# A nanobody against a class II aldolase/adducin family protein

The target, a class II aldolase/adducin family protein from Bacillota: MDGAHLDGIAASKELPLHLIYYNKSEKIQAVIHTHSIYSTLWSCASHQNSVDCMPKYTPYLKMKLGTIGLIPYASPGSAELFEHFKSAIDKSDGFLLANHGPLVGAQSLMDAFFALEELEESARVAYEITNKLHFNECK

The starting binder, a 117-residue nanobody: QLQLVESGGGLVQAGGSMRLSCAASGSFSIIVMGWHRQAPGKQRELVAAIDEDGTFYDDSVKGRFTISRDNTKNTVYLQMNSLKVEDTAVYYCARLELFSEVTRVYWGQGTQVTVSS

This is the structural model for those sequences.
Amino acid sequence: MDGAHLDGIAASKELPLHLIYYNKSEKIQAVIHTHSIYSTLWSCASHQNSVDCMPKYTPYLKMKLGTIGLIPYASPGSAELFEHFKSAIDKSDGFLLANHGPLVGAQSLMDAFFALEELEESARVAYEITNKLHFNECK
Amino acid sequence: QLQLVESGGGLVQAGGSMRLSCAASGSFSIIVMGWHRQAPGKQRELVAAIDEDGTFYDDSVKGRFTISRDNTKNTVYLQMNSLKVEDTAVYYCARLELFSEVTRVYWGQGTQVTVSS
């Protein structure tokens, strides 16, 4: 089995995104990308505010990371994707890659992990509230 | 302990060439490396990158710059040809430590490149 299809190939195609992220601030010392389920689901939706696409049902994401920008879809590894990200890097504090997943950097690996955890929980809360409100309105 | 030592910067006339080197010390590999630059008053930008699978170049340097590595010397190079005044910047070597989809960065101290008309 060649694991490079998912991990190795994806990591190589996405490495310029990590390198671009480090241009955001010299204080960023770790960058993490994941395919966590609720963050990825949220990245698949349309959002009016592309520089702050996560709703504020709880205060914790804002406290731990800040605003979450949506990076428009483009083919993995493409110059178009890298241009989208370069133009957005200064507009938000963390990111969702459309139809792909979150990309978050922080001053330490632990801070990046905690920010990603908070992003995933915020996306989960948003998903559950949205679905329950629509579902439960039928009395 | 990781140290990245850049060399090769200096003054060069427009149209000229220059080669930057970045030597990594210790047991750290140079599998995932980047060259970045920062012009006065501008944000640092990625210029070129190299990993196991290939290379990446910013559009502004494509066809003029070449990144390469020599694993026996644990050194990464940036060959810069057809230099323009707008290439004037401090050039930084960056090494990425890669764990699956997590990276950590290590920066060199930077080397000044000045292109005169």
């Amino acid at each position: 089995m060649d694991g490079a299809h998912l991990d190795g190939i994806a990591a190589s195609k996405e490495l310029p995104l990590h390198l671009i992220y480090y241009n955001k601030s010299e204080k960023i010392q770790a960058v993490i990308h994941t395919h966590s389920i609720y963050s990825t689901l949220w990245s698949c939706a349309s959002h009016q505010n592309s520089v702050d696409c996560m709703p504020k049902y709880t205060p914790y994401l804002k406290m731990k990371l800040g605003t979450i920008g949506l990076i428009p879809y483009a083919s993995p590894g493409s110059a178009e994707l890298f241009e989208h990200f370069k133009s957005a890097i200064d507009k938000s504090d963390g990111f969702l890659l459309a139809n792909h997943g979150p990309l978050v950097g922080a001053q330490s690996l632990m801070d990046a992990f905690f920010a990603l955890e908070e992003l995933e929980e915020s996306a989960r809360v948003a998903y559950e509230i949205t679905n329950k409100l629509h579902f439960n309105e039928c009395k | 302990q990781l140290q990245l030592v850049e060399s090769g910067g200096g003054l060069v006339q427009a149209g000229g060439s220059m080669r930057l080197s970045c030597a990594a010390s210790g047991s750290f590999s140079i599998i995932v490396m980047g060259w970045h630059r920062q012009a006065p008053g501008k944000q640092r930008e990625l210029v070129a990158a190299i990993d196991e699978d290939g290379t990446f170049y910013d559009d502004s340097v494509k066809g003029r710059f070449t990144i390469s590595r020599d694993n026996t010397k644990n050194t990464v190079y940036l060959q810069m040809n057809s230099l323009k005044v707008e290439d004037t910047a401090v050039y930084y070597c960056a090494r990425l430590e890669l764990f699956s989809e997590v990276t950590r960065v290590y920066w060199g101290q930077g080397t000044q490149v000045t292109v005169s008309s």

The site spans a target helix bearing Leu15, Pro16, His18, Leu19, Tyr22 and Asn23, and a strand from Gln29 to His33. The binder's framework and CDR2 rest against the helix, while CDR3 follows the strand. Numbering is sequential along each chain, with no antibody scheme applied.

None of these binders has been made or assayed; all structures and binding effects are predictions. Each variant derives from the best design so far, called the parent.

## The CDRs along the helix and strand

The predicted binding of the variant with p.Asp53Thr, p.Thr103Met and p.Val105Trp falls far below the parent's. In the parent, Asp53 hydrogen-bonds to target Ser12, Thr103 hydrogen-bonds to target His18 and Tyr22, and Val105 lies against target Tyr22 and Gln29. The variant cannot be placed reliably. Lost hydrogen bonds or added bulk may be responsible, but no change can be singled out.

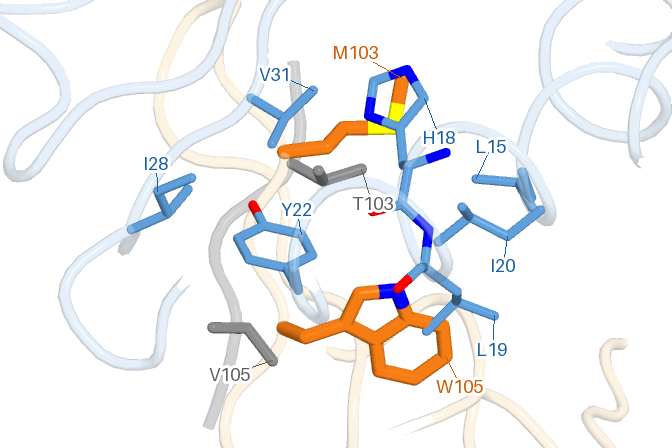
The changes p.Thr103Met and p.Val105Trp are laid onto the parent's pose, with old side chains gray, new ones orange, and target residues including His18 and Tyr22 blue. Here and below, any dashes link polar atoms that lie close in one sampled model; only those that persist from model to model count as bonds in the text.

In simulations of the complex, the p.Val105Lys variant is predicted to bind less favorably than the parent. Lysine still leans on target Tyr22 and makes a backbone hydrogen bond with target Gln29. However, the binder shifts, its His36 leaving target Leu19 and Asn23 and its Val32 leaving target Leu15. New contacts elsewhere apparently fail to compensate.

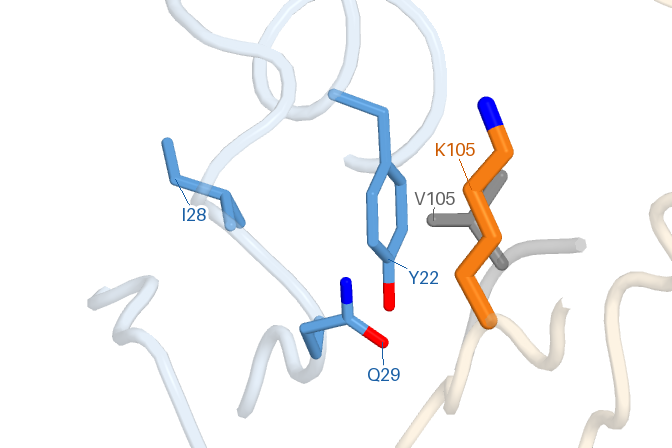
The change p.Val105Lys is shown with target Tyr22, Ile28 and Gln29.

Combining p.Asp58Tyr with p.Thr103Met is likely a major setback. Tyrosine cannot keep the aspartate's salt bridge to target Lys86, and methionine has no hydroxyl to offer target His18 and Tyr22. No dependable binding mode emerges, and either loss could contribute.

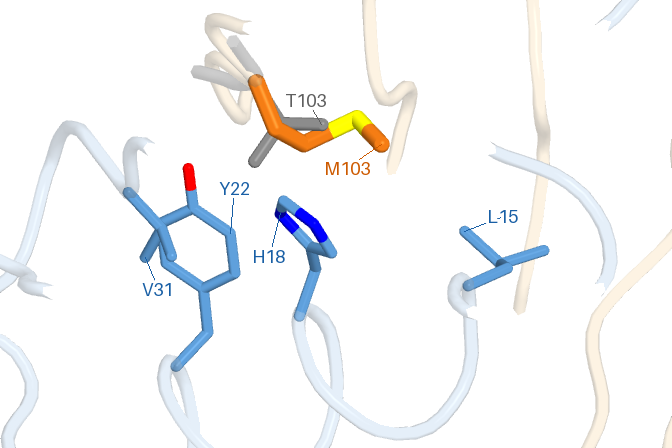
The change p.Thr103Met appears among target Leu15, His18, Tyr22 and Val31.

Introduced together, p.Phe56Tyr and p.Arg104Thr leave predicted affinity about the same. Either ring at binder position 56 covers target Pro16 and Phe82. Thr104 keeps the arginine's contact with target Ala30 and adds a hydrogen bond from its backbone to target Tyr22. The parent is retained.

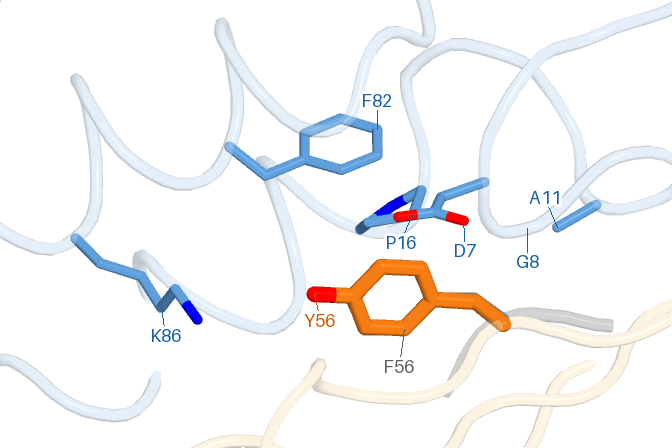
The change p.Phe56Tyr is shown near target Pro16, Phe82 and Lys86.

The variant carrying p.Asp51Gln and p.Thr103Tyr underperforms the parent in modelled binding. Binder Asp51 rests on target Leu15, whereas glutamine only grazes that area. Tyr103 lies against target Leu15 and His18 but makes none of threonine's hydrogen bonds, including the backbone link to target Val31. The binder moves, and its His36 loses target Asn23. Packing seems a poor substitute for this polar network.

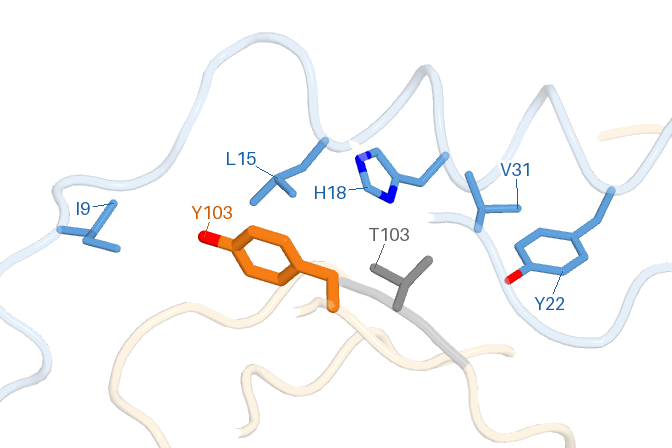
The change p.Thr103Tyr appears with target Leu15, His18, Tyr22 and Val31.

In the modelled complex, the p.Val105Thr variant is expected to bind far less favorably than the parent. Threonine nearly matches valine in shape, yet no reliable placement remains. Exchanging a methyl for a hydroxyl probably spoils the nonpolar contact with target Tyr22. Lysine may do less harm because its hydrocarbon stem can meet the ring while its charge reaches water.

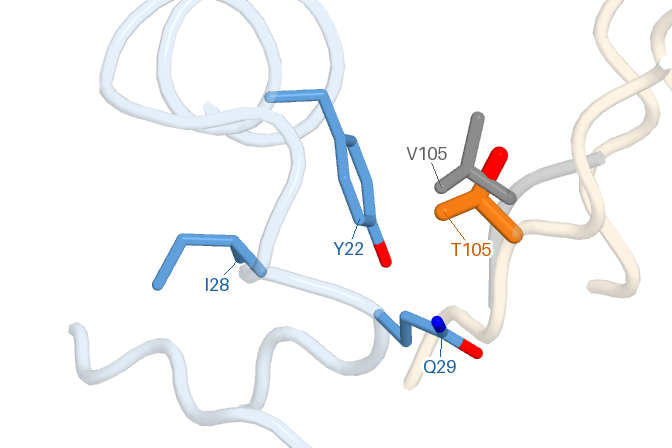
The change p.Val105Thr is shown beside target Tyr22, Ile28 and Gln29.

The combination of p.Val32Phe, p.Arg104Tyr and p.Val105Tyr is likely a large step backward. The parent's residues touch target Leu15, Ala30 and Tyr22, respectively, while the variant has no trustworthy docked arrangement. Three new aromatic rings may crowd these surfaces, though their effects cannot be separated.

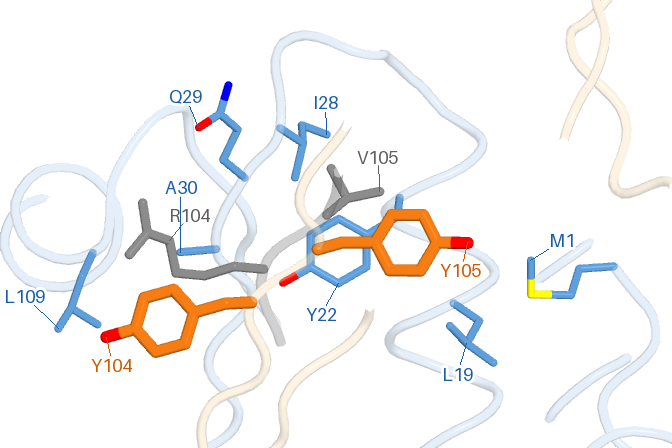
The changes p.Val105Tyr and p.Arg104Tyr appear with target Tyr22, Gln29, Ala30 and Leu109.

## CDR3 and the strand edge

Introduced into the binder, p.Glu101Gly improves predicted affinity. Glycine gives up side-chain packing on target His33 but keeps the backbone hydrogen bond to it, and binder Leu46 loses contact with target Pro16. The gain plausibly comes from removing a negative charge close to target Glu14, although glycine's flexibility may also help. This variant becomes the parent.

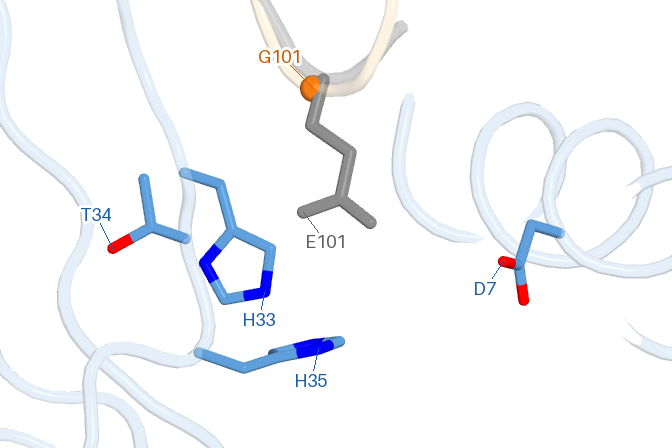
The change p.Glu101Gly is shown with target Asp7, His33, Thr34 and His35.

With p.Thr103Ile and p.Arg104Leu, computed binding falls far short of the parent's. Isoleucine preserves threonine's branching but lacks the hydroxyl that engages target His18 and Tyr22. Leucine replaces an arginine lying against target Ala30 and Leu109. The variant has no convincing position on the target, and the missing hydroxyl is a plausible but unproven cause.

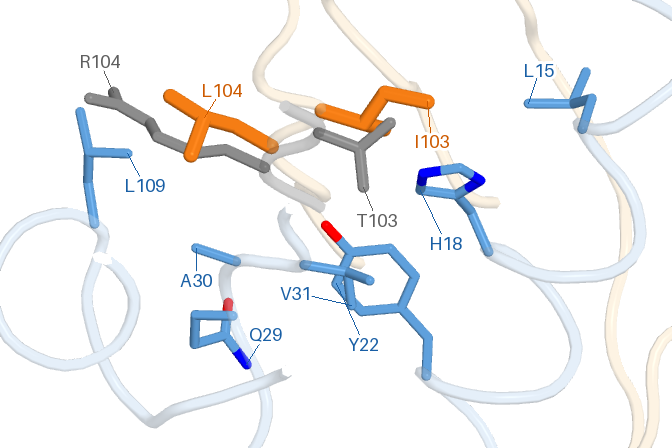
The changes p.Thr103Ile and p.Arg104Leu appear among target His18, Tyr22, Ala30 and Leu109.

## CDR2 and the neighboring loops

In simulations, the variant with p.Phe56Tyr alone is predicted to bind less favorably than the parent. Both rings contact target Pro16 and Phe82, so the contacts do not explain the decline. The earlier neutral result involves a different parent and an accompanying change, suggesting that context matters.

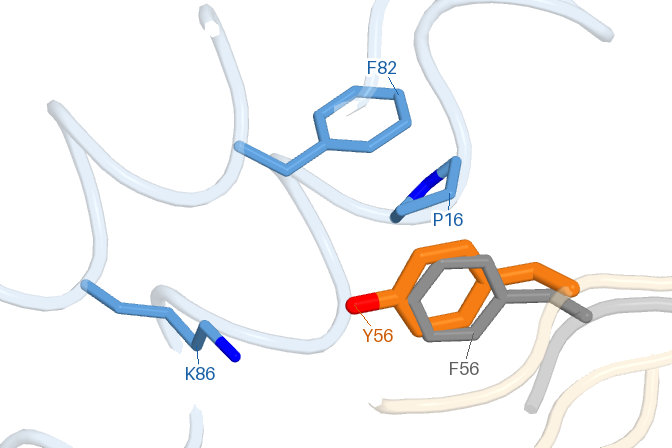
The change p.Phe56Tyr is shown against target Pro16, Phe82 and Lys86.

The change p.Gly54Asp is likely a wash. Neither residue holds a lasting contact with the target, so the added carboxylate appears to find no partner. The parent keeps its glycine.

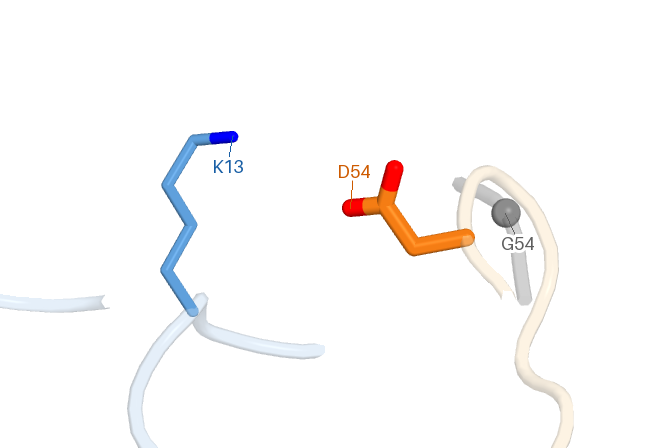
The change p.Gly54Asp appears with target Lys13.

Together, p.Phe28Ile and p.Val102Ala raise the expected affinity. Binder position 28, in CDR1, has no persistent target contact before or after. Ala102 still meets target Ile32, and binder Phe99 gains contact with target Leu109. A smaller side chain may let CDR3 settle better, but the credit cannot be divided. Both changes pass into the parent.

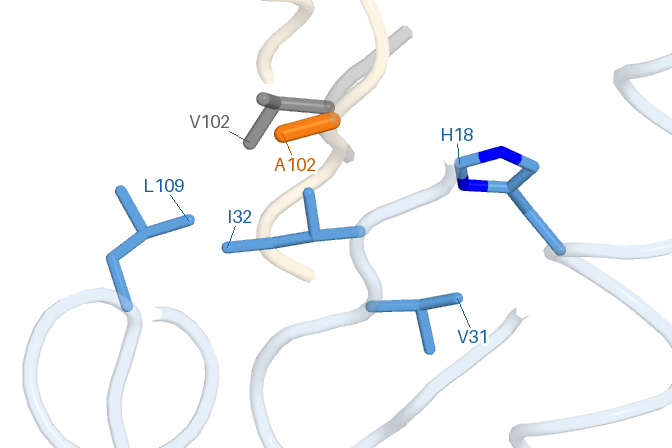
The change p.Val102Ala is shown with target His18, Val31, Ile32 and Leu109.

The variant combining p.Ile30Gly, p.Asp51Leu and p.Phe56Tyr outperforms the parent in predicted binding. The parent's Asp51 only brushes target Ser12 and Leu15, whereas leucine sits against target Pro16, a suitably nonpolar partner. Tyr56 keeps the ring contacts with target Pro16 and Phe82, binder position 30 remains without a stable contact, and binder Val32 leaves target Leu15. Leucine is an attractive explanation, since tyrosine alone fares poorly, but it is not tested separately. All three changes carry forward.

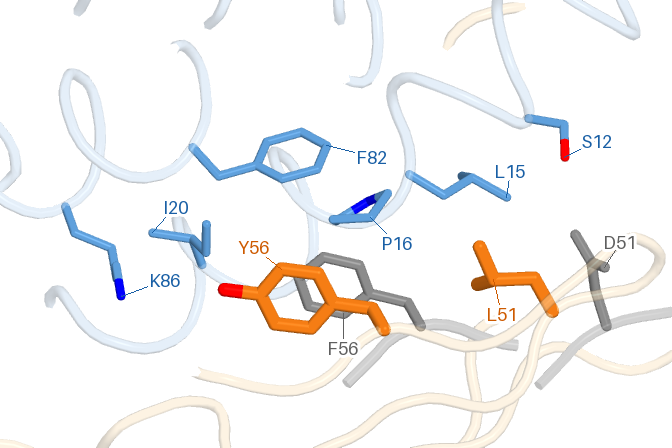
The changes p.Phe56Tyr and p.Asp51Leu appear near target Ser12, Leu15, Pro16 and Phe82.

## The strand side and the helix side

In the modelled complex, the p.Arg104Thr variant binds about as favorably as the parent. Threonine retains the contact with target Leu109 and adds one with target Ala30. These nonpolar partners seem to have no need of arginine's charge, but the change brings no clear benefit and is not kept.

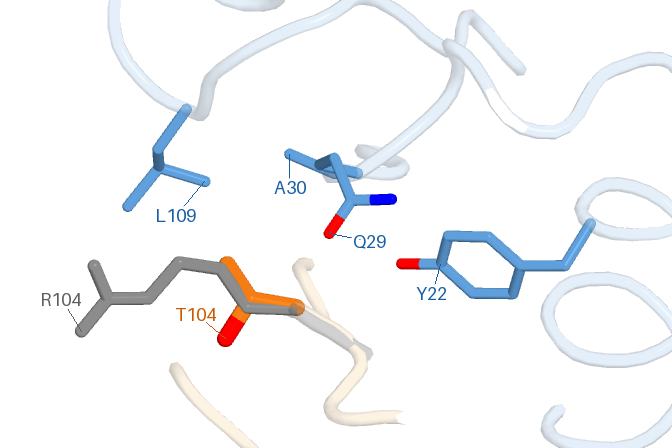
The change p.Arg104Thr is shown with target Tyr22, Gln29, Ala30 and Leu109.

The change p.Asp53Leu is likely neutral. Aspartate's hydrogen bond to target Ser12 gives way to a glancing touch. That bond may be worth little, as is common where water can replace either partner. The parent stands.

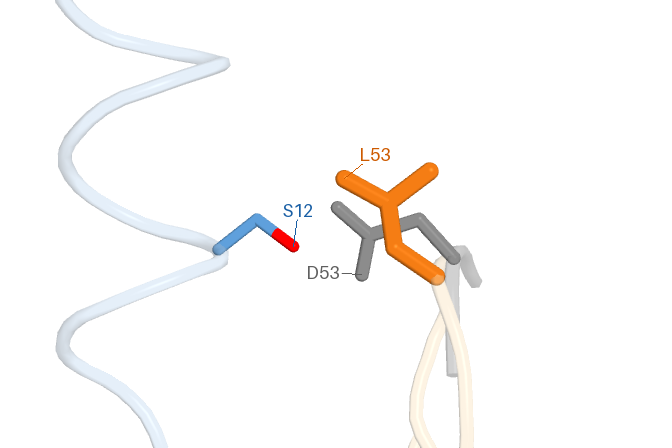
The change p.Asp53Leu appears beside target Ser12.

Introduced together, p.Gly101Ala, p.Ala102Arg and p.Thr103Ile severely compromise predicted affinity. In the parent, this segment pairs its backbone with target Val31 and His33 and rests on target Ile32. The variant, which cannot be positioned with confidence, enlarges all three residues and removes the hydroxyl serving target His18 and Tyr22. Crowding and lost hydrogen bonds are both possible causes.

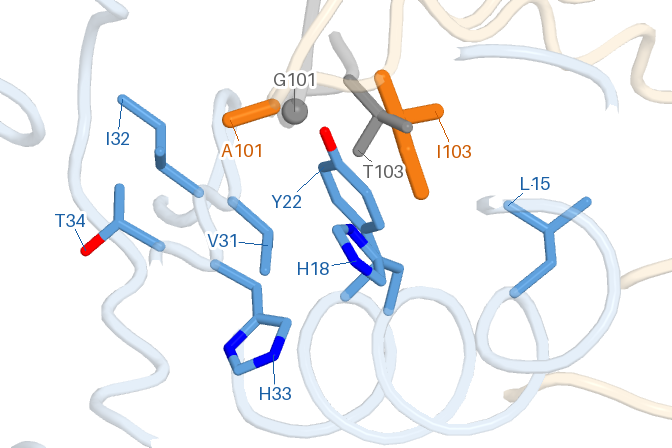
The changes p.Thr103Ile and p.Gly101Ala are shown with target His18, Tyr22, Val31, Ile32 and His33.

With p.Ala49Met, p.Tyr56Trp and p.Asp58Ile, modelled binding lags far behind the parent's. Methionine reaches target Leu15 and Leu19, where alanine only skims the latter. However, tryptophan loses the ring contacts with target Pro16 and Phe82, and isoleucine forfeits the salt bridge to target Lys86. Binder His36, Leu51 and Asp53 also lose interactions, and the new packing apparently cannot offset so much disruption.

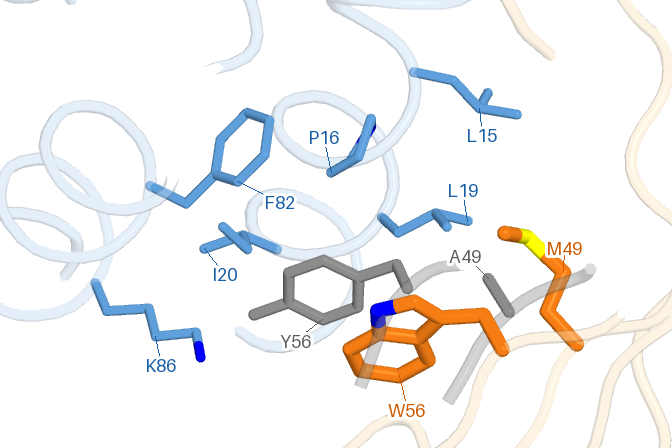
The changes p.Tyr56Trp and p.Ala49Met appear among target Leu15, Pro16, Leu19 and Phe82.

## The interface as a whole

The best design overall: QLQLVESGGGLVQAGGSMRLSCAASGSISGIVMGWHRQAPGKQRELVAAILEDGTYYDDSVKGRFTISRDNTKNTVYLQMNSLKVEDTAVYYCARLELFSGATRVYWGQGTQVTVSS

It carries p.Phe28Ile, p.Ile30Gly, p.Asp51Leu, p.Phe56Tyr, p.Glu101Gly and p.Val102Ala. Its interface is modelled with confidence, and its predicted binding is far better than the starting design's.

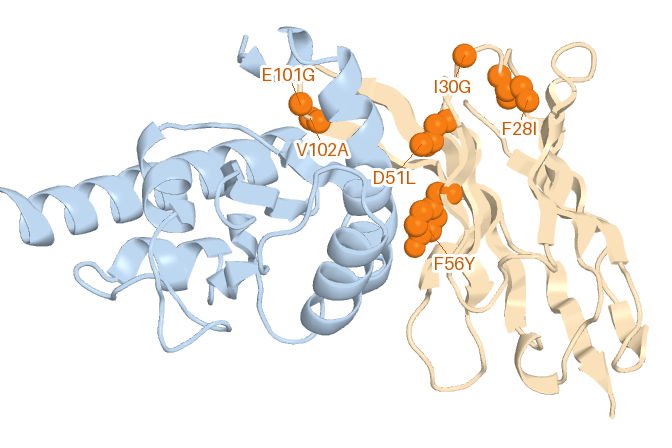
The final complex shows the target in pale blue and the binder in pale orange, with side chains that differ from the start as orange spheres.

The predictions favor a CDR3 that pairs its backbone with the target strand, with small residues at binder positions 101 and 102 and no acid near target Glu14. They favor a compact, nonpolar Val105 against target Tyr22, and the hydroxyl of Thr103 at target His18 and Tyr22. Every variant lacking Thr103 fares worse, although each also carries other changes.

On the helix side, the favored binder sets Leu51 against target Pro16, a phenylalanine or tyrosine ring at 56 against target Pro16 and Phe82, and Asp58 opposite target Lys86. Framework residues His36, Gln43, Arg44, Leu46 and Trp107 supply further contacts but are never varied, while binder positions 53, 54 and 104 each tolerate the single change tried. The predictions argue against a polar residue at 105, and against combinations that add bulk along the strand or give up the ring contact and salt bridge in CDR2.